The target was the transcriptional regulator MraZ from unclassified Acidobacteriota, possibly a single domain of it.

Target sequence: MLRGNHPARIDDKGRLKVPNGFRTVVESQWGAELFITSVTGEYVRLYPMAVWLEIERRLAAVPSAHPSKQRFLDRVSFFGQTAAMDRQGRLLIPQTLRETAGMVGDVSVLGLQNHLAVWNLRRLQERLFKKEPFTDEDGRLLAEYGI

Starting minibinder: GLAELVRRFMRYLRRYIRIAREPNPNQNRLYRNLGRMSSIVNIMLQLFPLSEATAALLERILPILKVLMQQVAAADNDDDDDAADDAADDADDQ

In silico complex, binder last:
Amino acid sequence: MLRGNHPARIDDKGRLKVPNGFRTVVESQWGAELFITSVTGEYVRLYPMAVWLEIERRLAAVPSAHPSKQRFLDRVSFFGQTAAMDRQGRLLIPQTLRETAGMVGDVSVLGLQNHLAVWNLRRLQERLFKKEPFTDEDGRLLAEYGI
Amino acid sequence: GLAELVRRFMRYLRRYIRIAREPNPNQNRLYRNLGRMSSIVNIMLQLFPLSEATAALLERILPILKVLMQQVAAADNDDDDDAADDAADDADDQ
């Protein structure tokens, strides 16, 4: 499973160097191919391709006319591109997604069990500590699962 | 499904061969195409019910792909390619 926060950088060509610890787990467990996408454009999601294919399988069970399915597919397709890591473990983040998600300079890569999230560092800090803080209610709900 | 994965595998194989035949092959493009093929083989082995013969074949192909990736990764040619070439190659194959 992917876990933790690792600093990384976006180079002047728009490439992300995937942290070596994450690269090793992704390649050994799922392979070197990833789906690079976003839903909100606020940050980048990197899904191992096998993980993304399972999401697509589950989406197929949602009725085609469902507005949330339509909004989700529009966005993940607009931002989405398959890619494979190069010899140095780098991925080119598509220009539209780079611009929208602020993929320049210093970024944080988060391991989220079966995928990675890539955040502009300042945006991540604002999200976690200002816009969407962890609440006492969150803790009480998760305690029902032994967490 | 499975037929689509086979089509994608063959697309990347053809691209790998095309690049490998160039006078000075870009090593990062070789590496990425091998990586895509390796991922497809892993997906087939992990997510699909396969005959014993098919699974055995894929299990023999996978280490060959990994050895080729190691050899390409070790090459002294320091190519700094544009990964946008992968998108252009995909459009050409359609």

Every structure and binding outcome here was computed, not measured.

The first mutant was p.Gln27Tyr/p.Asp80Glu/p.Asp81Asn/p.Ala87Lys. Binder Gln27 had packed against target Arg87, Asp81 lay near the like-charged target Asp86, and the other two lacked steady contacts. Together the substitutions barely moved predicted binding, so the start remained the running best. Tyr27 kept the packing and Glu80 made a backbone hydrogen bond to target Lys13, but relieving the charge clash brought no evident benefit.

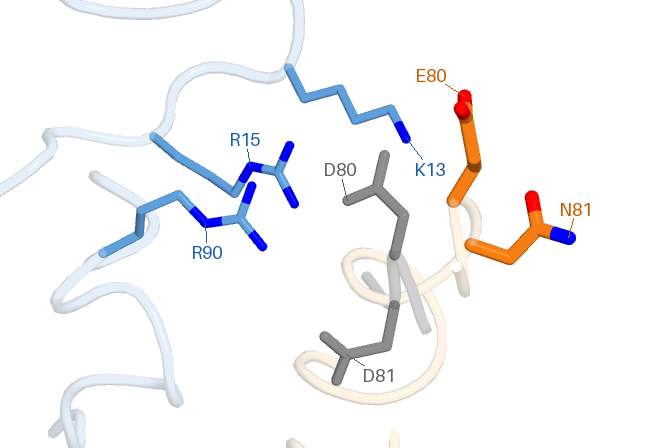
Binder p.Asp81Asn/p.Asp80Glu near target Lys13, Arg15 and Arg90, with old side chains gray, new ones orange and target residues blue. Only one of the repeated predictions is pictured each time, with dashes for its possible hydrogen bonds; some don't hold up in repeat predictions, and the text doesn't count them.

In p.Ile43Met/p.Asp80Tyr, the replaced helix 2 isoleucine had rested on target Met49, Ala50 and Leu53, while loop residue Asp80 had no steady partner. This binder was predicted to bind worse. Met43 covered the same hydrophobic patch and Tyr80 found no partner, leaving the loss unexplained.

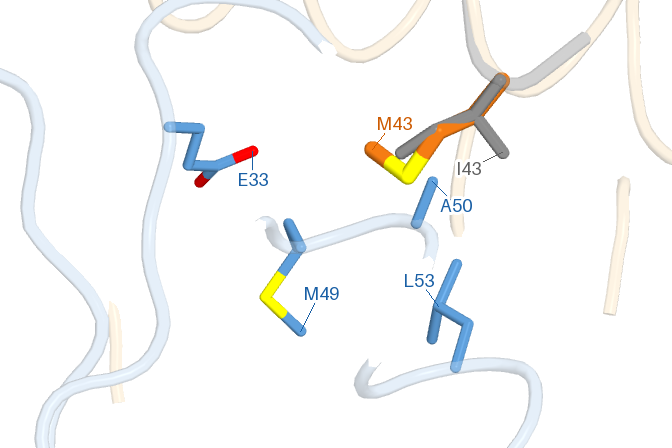
Binder p.Ile43Met beside target Glu33, Met49, Ala50 and Leu53.

Next came p.Arg8Tyr/p.Tyr12Phe/p.Gln46His/p.Asp80Ser. In helix 1, Arg8 had formed a salt bridge with target Glu33, which Tyr12 grazed, while Gln46 hydrogen-bonded to the target Gln29 backbone. Predicted binding was far down against the running best. The binder could not be placed reliably, and losing the salt bridge was one possible cause.

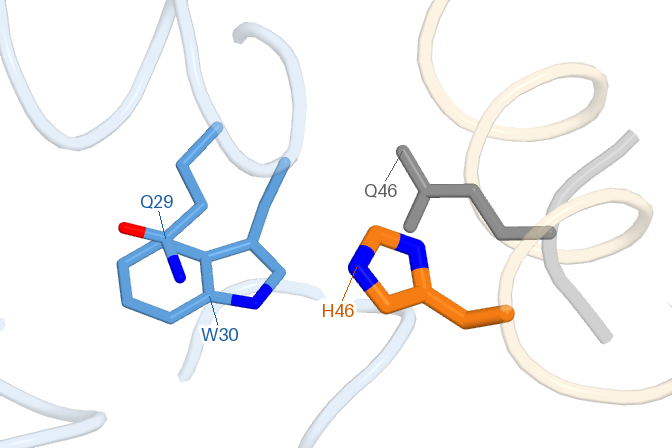
Binder p.Gln46His near target Gln29 and Trp30.

In p.Asn42Arg/p.Asp86Gln, the original helix 2 asparagine had brushed target Trp30 and Gly31, and the helix 4 aspartate had no steady contact. The computed result was a gain, making this the running best. Arg42 hydrogen-bonded to the target Ser28 backbone and Gln86 packed against target Leu92. The longer side chains probably bridged gaps, though their contributions could not be separated.

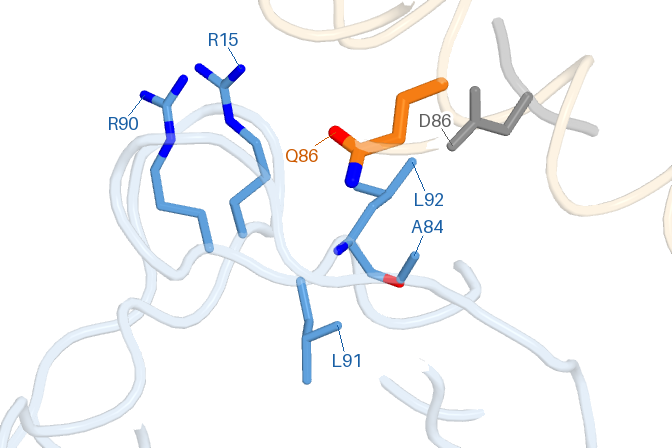
Binder p.Asp86Gln, with the old binder laid onto the new pose, near target Arg15, Ala84, Arg90, Leu91 and Leu92.

Before p.Gln27Asn/p.Ala83Asp/p.Ala87Asp/p.Ala91Asp, binder Gln27 packed against target Arg87 and Ala83 against target Lys13, while the other helix 4 alanines skimmed target Leu92 and Gln81. Predicted recognition was poorer than in the running best. Asn27 kept its contact, but Asp83 did not, and binder Gln86 and Asp90 lost their packing. Extra charge may have loosened this already acidic helix from the target.

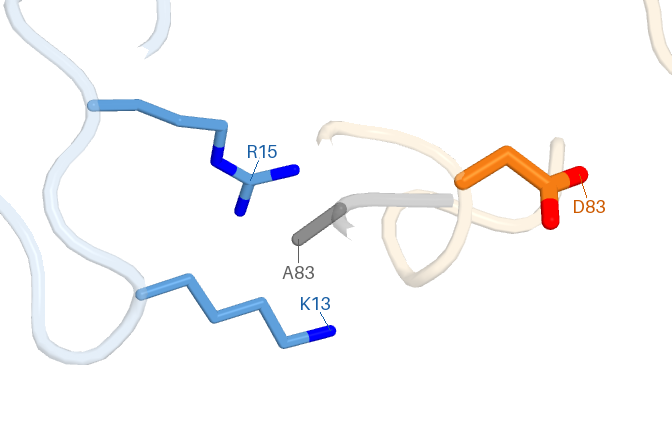
Binder p.Ala83Asp near target Lys13 and Arg15.

The mutant p.Arg8Glu/p.Asp81Phe replaced the salt-bridge partner of target Glu33 and a loop residue without steady contacts. It greatly impaired predicted binding. Phe81 made a backbone hydrogen bond to target Arg15, but Glu8 engaged nothing and helix 4 lost packing. Charge reversal near target Glu33 was a likely contributor.

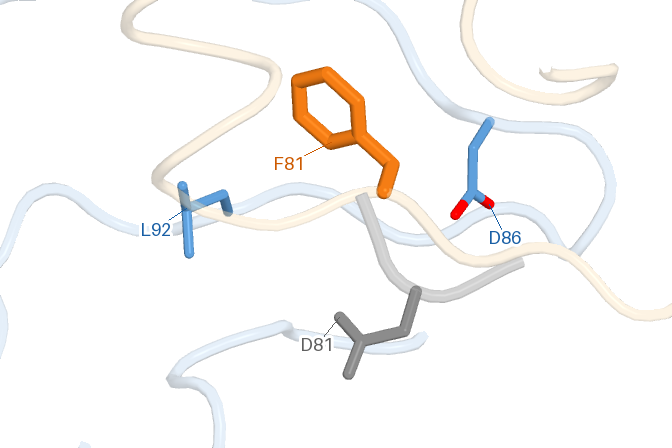
Binder p.Asp81Phe, with the old binder laid onto the new pose, near target Asp86 and Leu92.

In p.Arg42His/p.Asn77His, the outgoing arginine had bonded to the target Ser28 backbone, and the loop asparagine had leaned on target Arg87. The binder was expected to bind better and became the running best. His42 hydrogen-bonded to the target Gln29 backbone and packed against target Gln29 and Trp30, while His77 made a backbone hydrogen bond to target Arg87. A ring offering both packing and hydrogen bonding plausibly suited position 42.

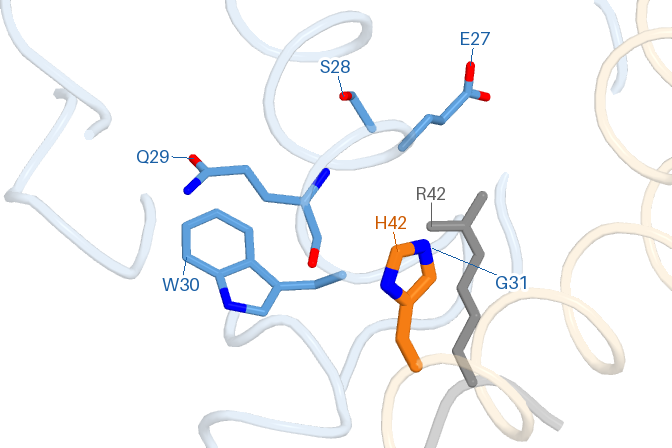
Binder p.Arg42His beside target Glu27, Ser28, Gln29, Trp30 and Gly31.

Ahead of p.Arg32Asn/p.Gln86Phe, helix 2 residue Arg32 lay against target Ala84 and Asp86 and hydrogen-bonded to the former's backbone. Binder Gln86 had no steady contact in this model. Predicted binding was down against the running best. Asn32, probably too short, only grazed target Ala84, Phe86 found no partner, and binder Asn28 lost its packing.

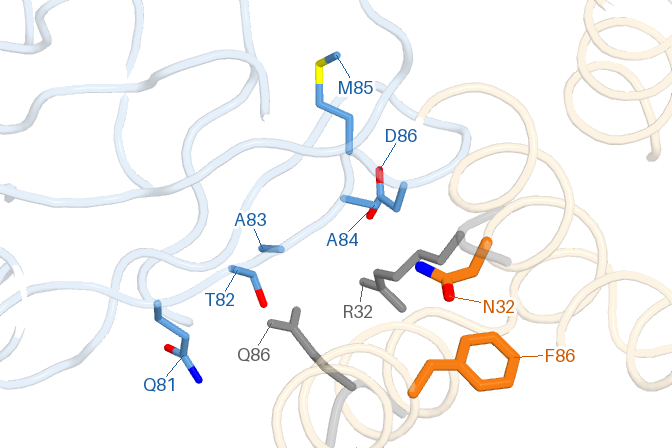
Binder p.Arg32Asn/p.Gln86Phe near target Gln81, Thr82, Ala83, Ala84, Met85 and Asp86.

The mutant p.Arg32Gln/p.Ile43Leu/p.Leu47Val/p.Asp81Tyr changed that same arginine, the two residues covering target Leu53, and an aspartate skimming target Lys13. The computed result was a large loss, with no trustworthy placement of the binder. Disturbing two parts of helix 2 at once may have been too much.

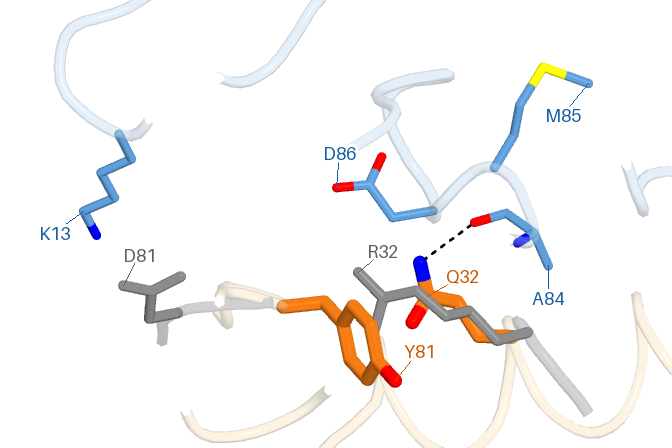
Binder p.Arg32Gln/p.Asp81Tyr near target Lys13, Ala84, Met85 and Asp86.

With p.His42Asn/p.Asp76Glu, the binder exchanged the histidine at target Gln29 and Trp30, and a loop aspartate grazing target Arg87. Predicted recognition was poorer than in the running best. Asn42 retained only the packing on target Trp30, while Glu76 behaved like the aspartate, pointing to the lost target Gln29 contacts as the likelier cause.

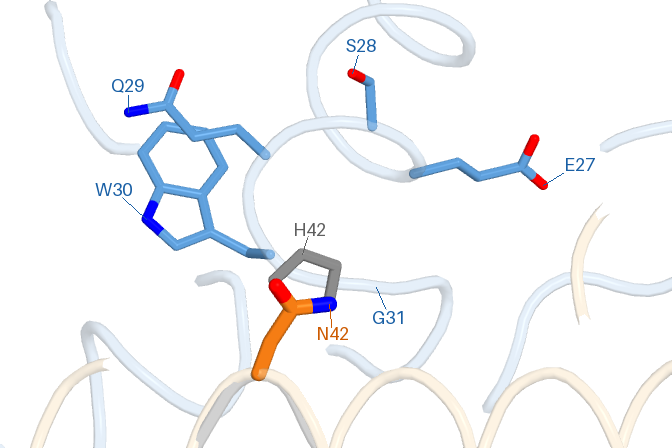
Binder p.His42Asn beside target Glu27, Ser28, Gln29, Trp30 and Gly31.

The mutant p.Arg36Tyr/p.His42Asp replaced that histidine along with a helix 2 arginine then only lightly touching target Glu33 and Ala84. It severely impaired predicted binding, and no dependable complex emerged. Both substitutions made the binder more negative near target Glu27 and Glu33, which may have been repulsive.

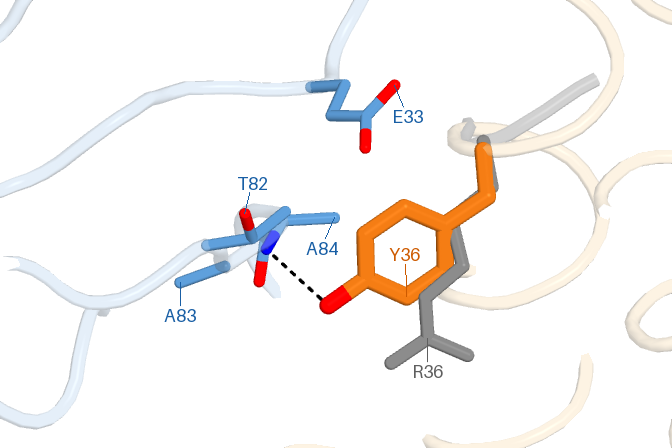
Binder p.Arg36Tyr near target Glu33, Thr82, Ala83 and Ala84.

Before p.His42Lys/p.Gln46Arg/p.Val72Ala/p.Ala73Glu, binder His42 and Gln46 both bonded to the target Gln29 backbone. In helix 3, the Val72 backbone bonded to target Arg87, which Ala73 brushed. The mutant was expected to bind worse. Arg46 and Ala72 kept their bonds, and Glu73 gained a salt bridge with target Arg23. However, Lys42 switched to the target Glu27 backbone and Leu47 left target Leu53, so lost packing may have outweighed the new charge pair.

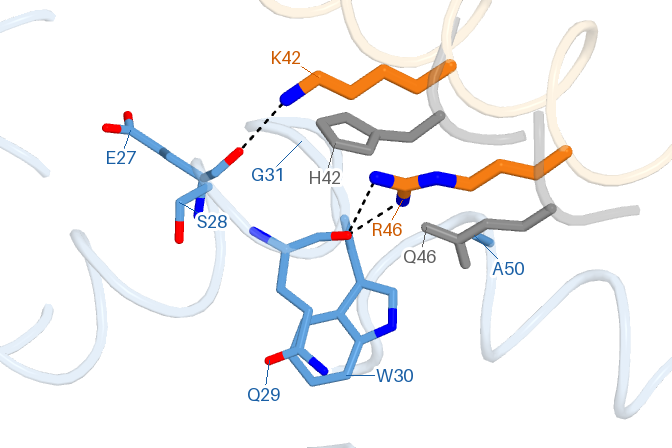
Binder p.His42Lys/p.Gln46Arg near target Glu27, Ser28, Gln29, Trp30, Gly31 and Ala50.

In p.Tyr12Leu/p.Val72Ala/p.His77Asn/p.Ala83Val, the old Tyr12 had grazed target Glu33, Val72 and His77 had made backbone hydrogen bonds to target Arg87, and Ala83 had no steady partner. Predicted binding was up, and this became the running best. Ala72 kept its bond, whereas Leu12 and Asn77 touched little. Val83 nestled against target Lys13, Arg15 and Leu92, and Arg36 regained a salt bridge with target Glu33. Valine's added nonpolar bulk was a plausible, though unisolated, contributor.

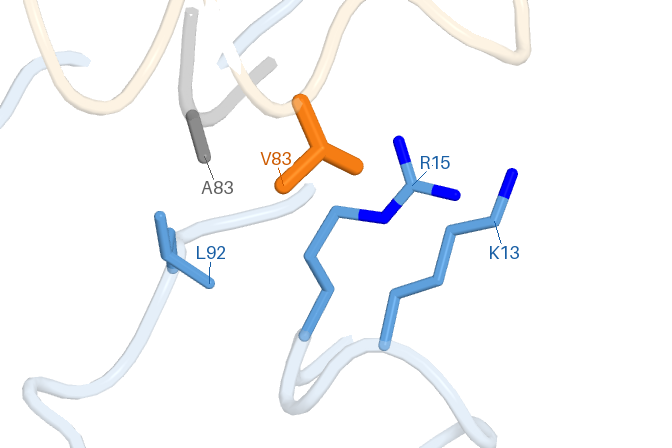
Binder p.Ala83Val beside target Lys13, Arg15 and Leu92.

Until p.Arg36Ala/p.Ala72Gly, binder Arg36 paired with target Glu33 and packed against target Ala83 and Ala84, while the Ala72 backbone bonded to target Arg87. The computed result was a loss relative to the running best. Gly72 preserved its bond, but Ala36 barely reached the target, and Gln86 lost its contacts. The missing salt bridge and packing probably mattered.

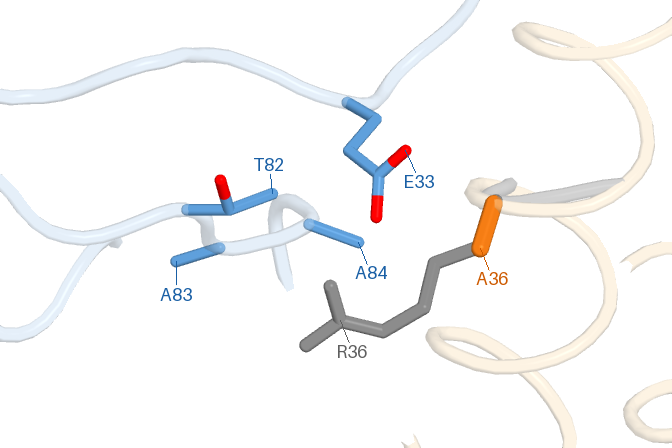
Binder p.Arg36Ala near target Glu33, Thr82, Ala83 and Ala84.

In p.Tyr31His/p.Gln94Asn, the helix 2 tyrosine had hydrogen-bonded to target Arg23 and Glu27 and lain across target Met85, Asp86 and Arg87. The terminal glutamine had engaged target Gln81 and Thr82. Predicted recognition was poorer than in the running best. Asn94 stayed engaged, but His31 lost the hydrogen bonds and the target Met85 contact, probably for lack of reach.

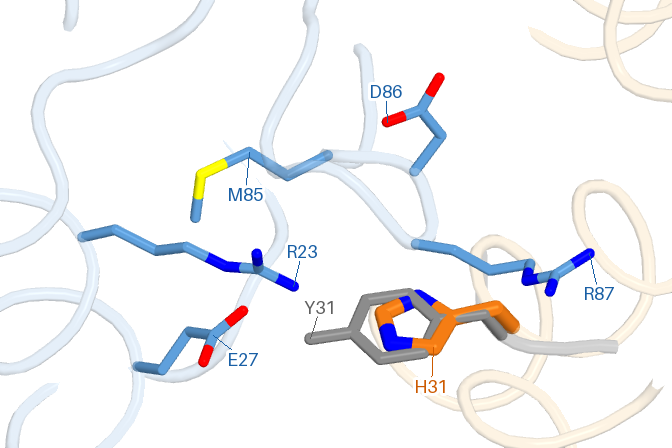
Binder p.Tyr31His near target Arg23, Glu27, Met85, Asp86 and Arg87.

Before p.Gln86Ile/p.Ala87Trp, binder Gln86 hydrogen-bonded to the target Arg90 backbone and packed against target Leu92, while Ala87 skimmed target Gln81 and Leu92. The pair greatly impaired predicted binding. Ile86 kept the packing but could not supply the hydrogen bond, and Trp87 hardly touched the target. Helix 2 also lost contacts, suggesting that the bulkier residues shifted the binder.

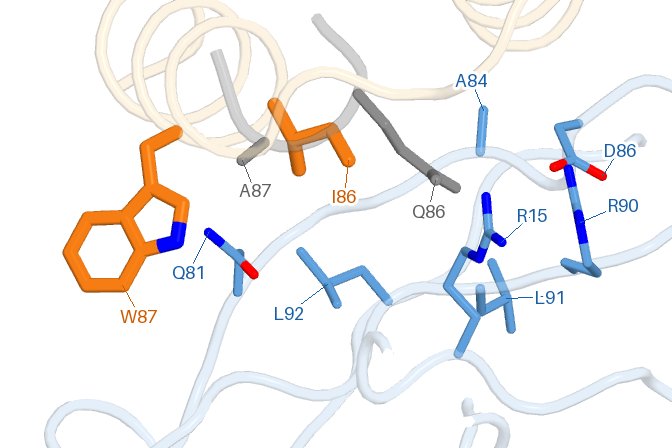
Binder p.Gln86Ile/p.Ala87Trp near target Arg15, Gln81, Ala84, Asp86, Arg90, Leu91 and Leu92.

The mutant p.Ile43Arg/p.Ala73Leu/p.Ala87Leu/p.Asp93Gly replaced the isoleucine on the hydrophobic patch, two lightly contacting alanines, and an aspartate whose backbone bonded to target Thr82. It was expected to bind far worse. Arg43 added a salt bridge with target Glu33 and both leucines gained packing, but Gly93 lost the bond, and Tyr31 and Ser39 lost hydrogen bonds too. A long, charged side chain on the patch may have unseated helix 2.

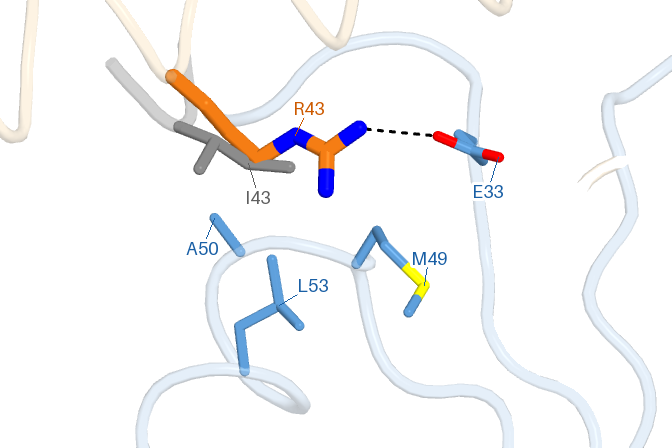
Binder p.Ile43Arg beside target Glu33, Met49, Ala50 and Leu53.

The overall best carried p.Tyr12Leu/p.Asn42His/p.Val72Ala/p.Ala83Val/p.Asp86Gln. It was predicted to bind far better than the start, with a confidently modelled interface.

Final sequence: GLAELVRRFMRLLRRYIRIAREPNPNQNRLYRNLGRMSSIVHIMLQLFPLSEATAALLERILPILKVLMQQAAAADNDDDDDVADQAADDADDQ

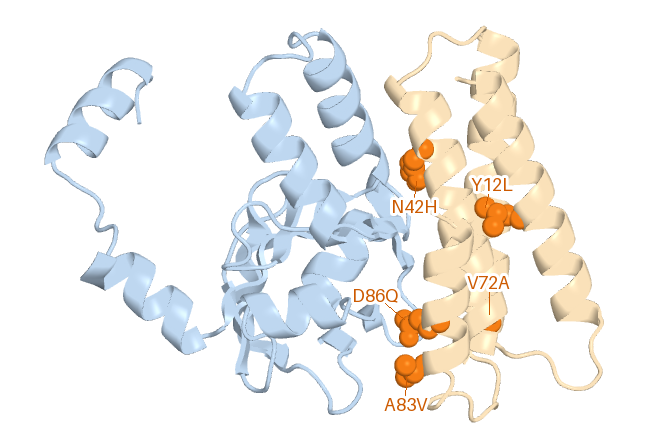
The final complex, with the target pale blue, the binder pale orange and side chains differing from the start as orange spheres.

Although no substitution was tested alone, the predictions favored an interface built around binder helix 2. They favored a long, hydrogen-bonding aromatic at Tyr31, arginines at 8 and 36 for target Glu33, and another at 32 beside target Ala84 and Asp86. Polar Ser39, His42 and Gln46 suited the target backbone from Gln29 to Glu33, and aliphatic Ile43 and Leu47 suited the patch around target Leu53. Binder Gln27, Asn28 and the backbone at 72 and 75 held target Arg87. In helix 4, the predictions favored a compact hydrophobe at 83 and a neutral hydrogen-bonding side chain at 86. They disfavored mutants that removed those arginines, shortened Tyr31, replaced His42 or Ile43, or added acidic or bulky residues along helix 4, even when new contacts appeared.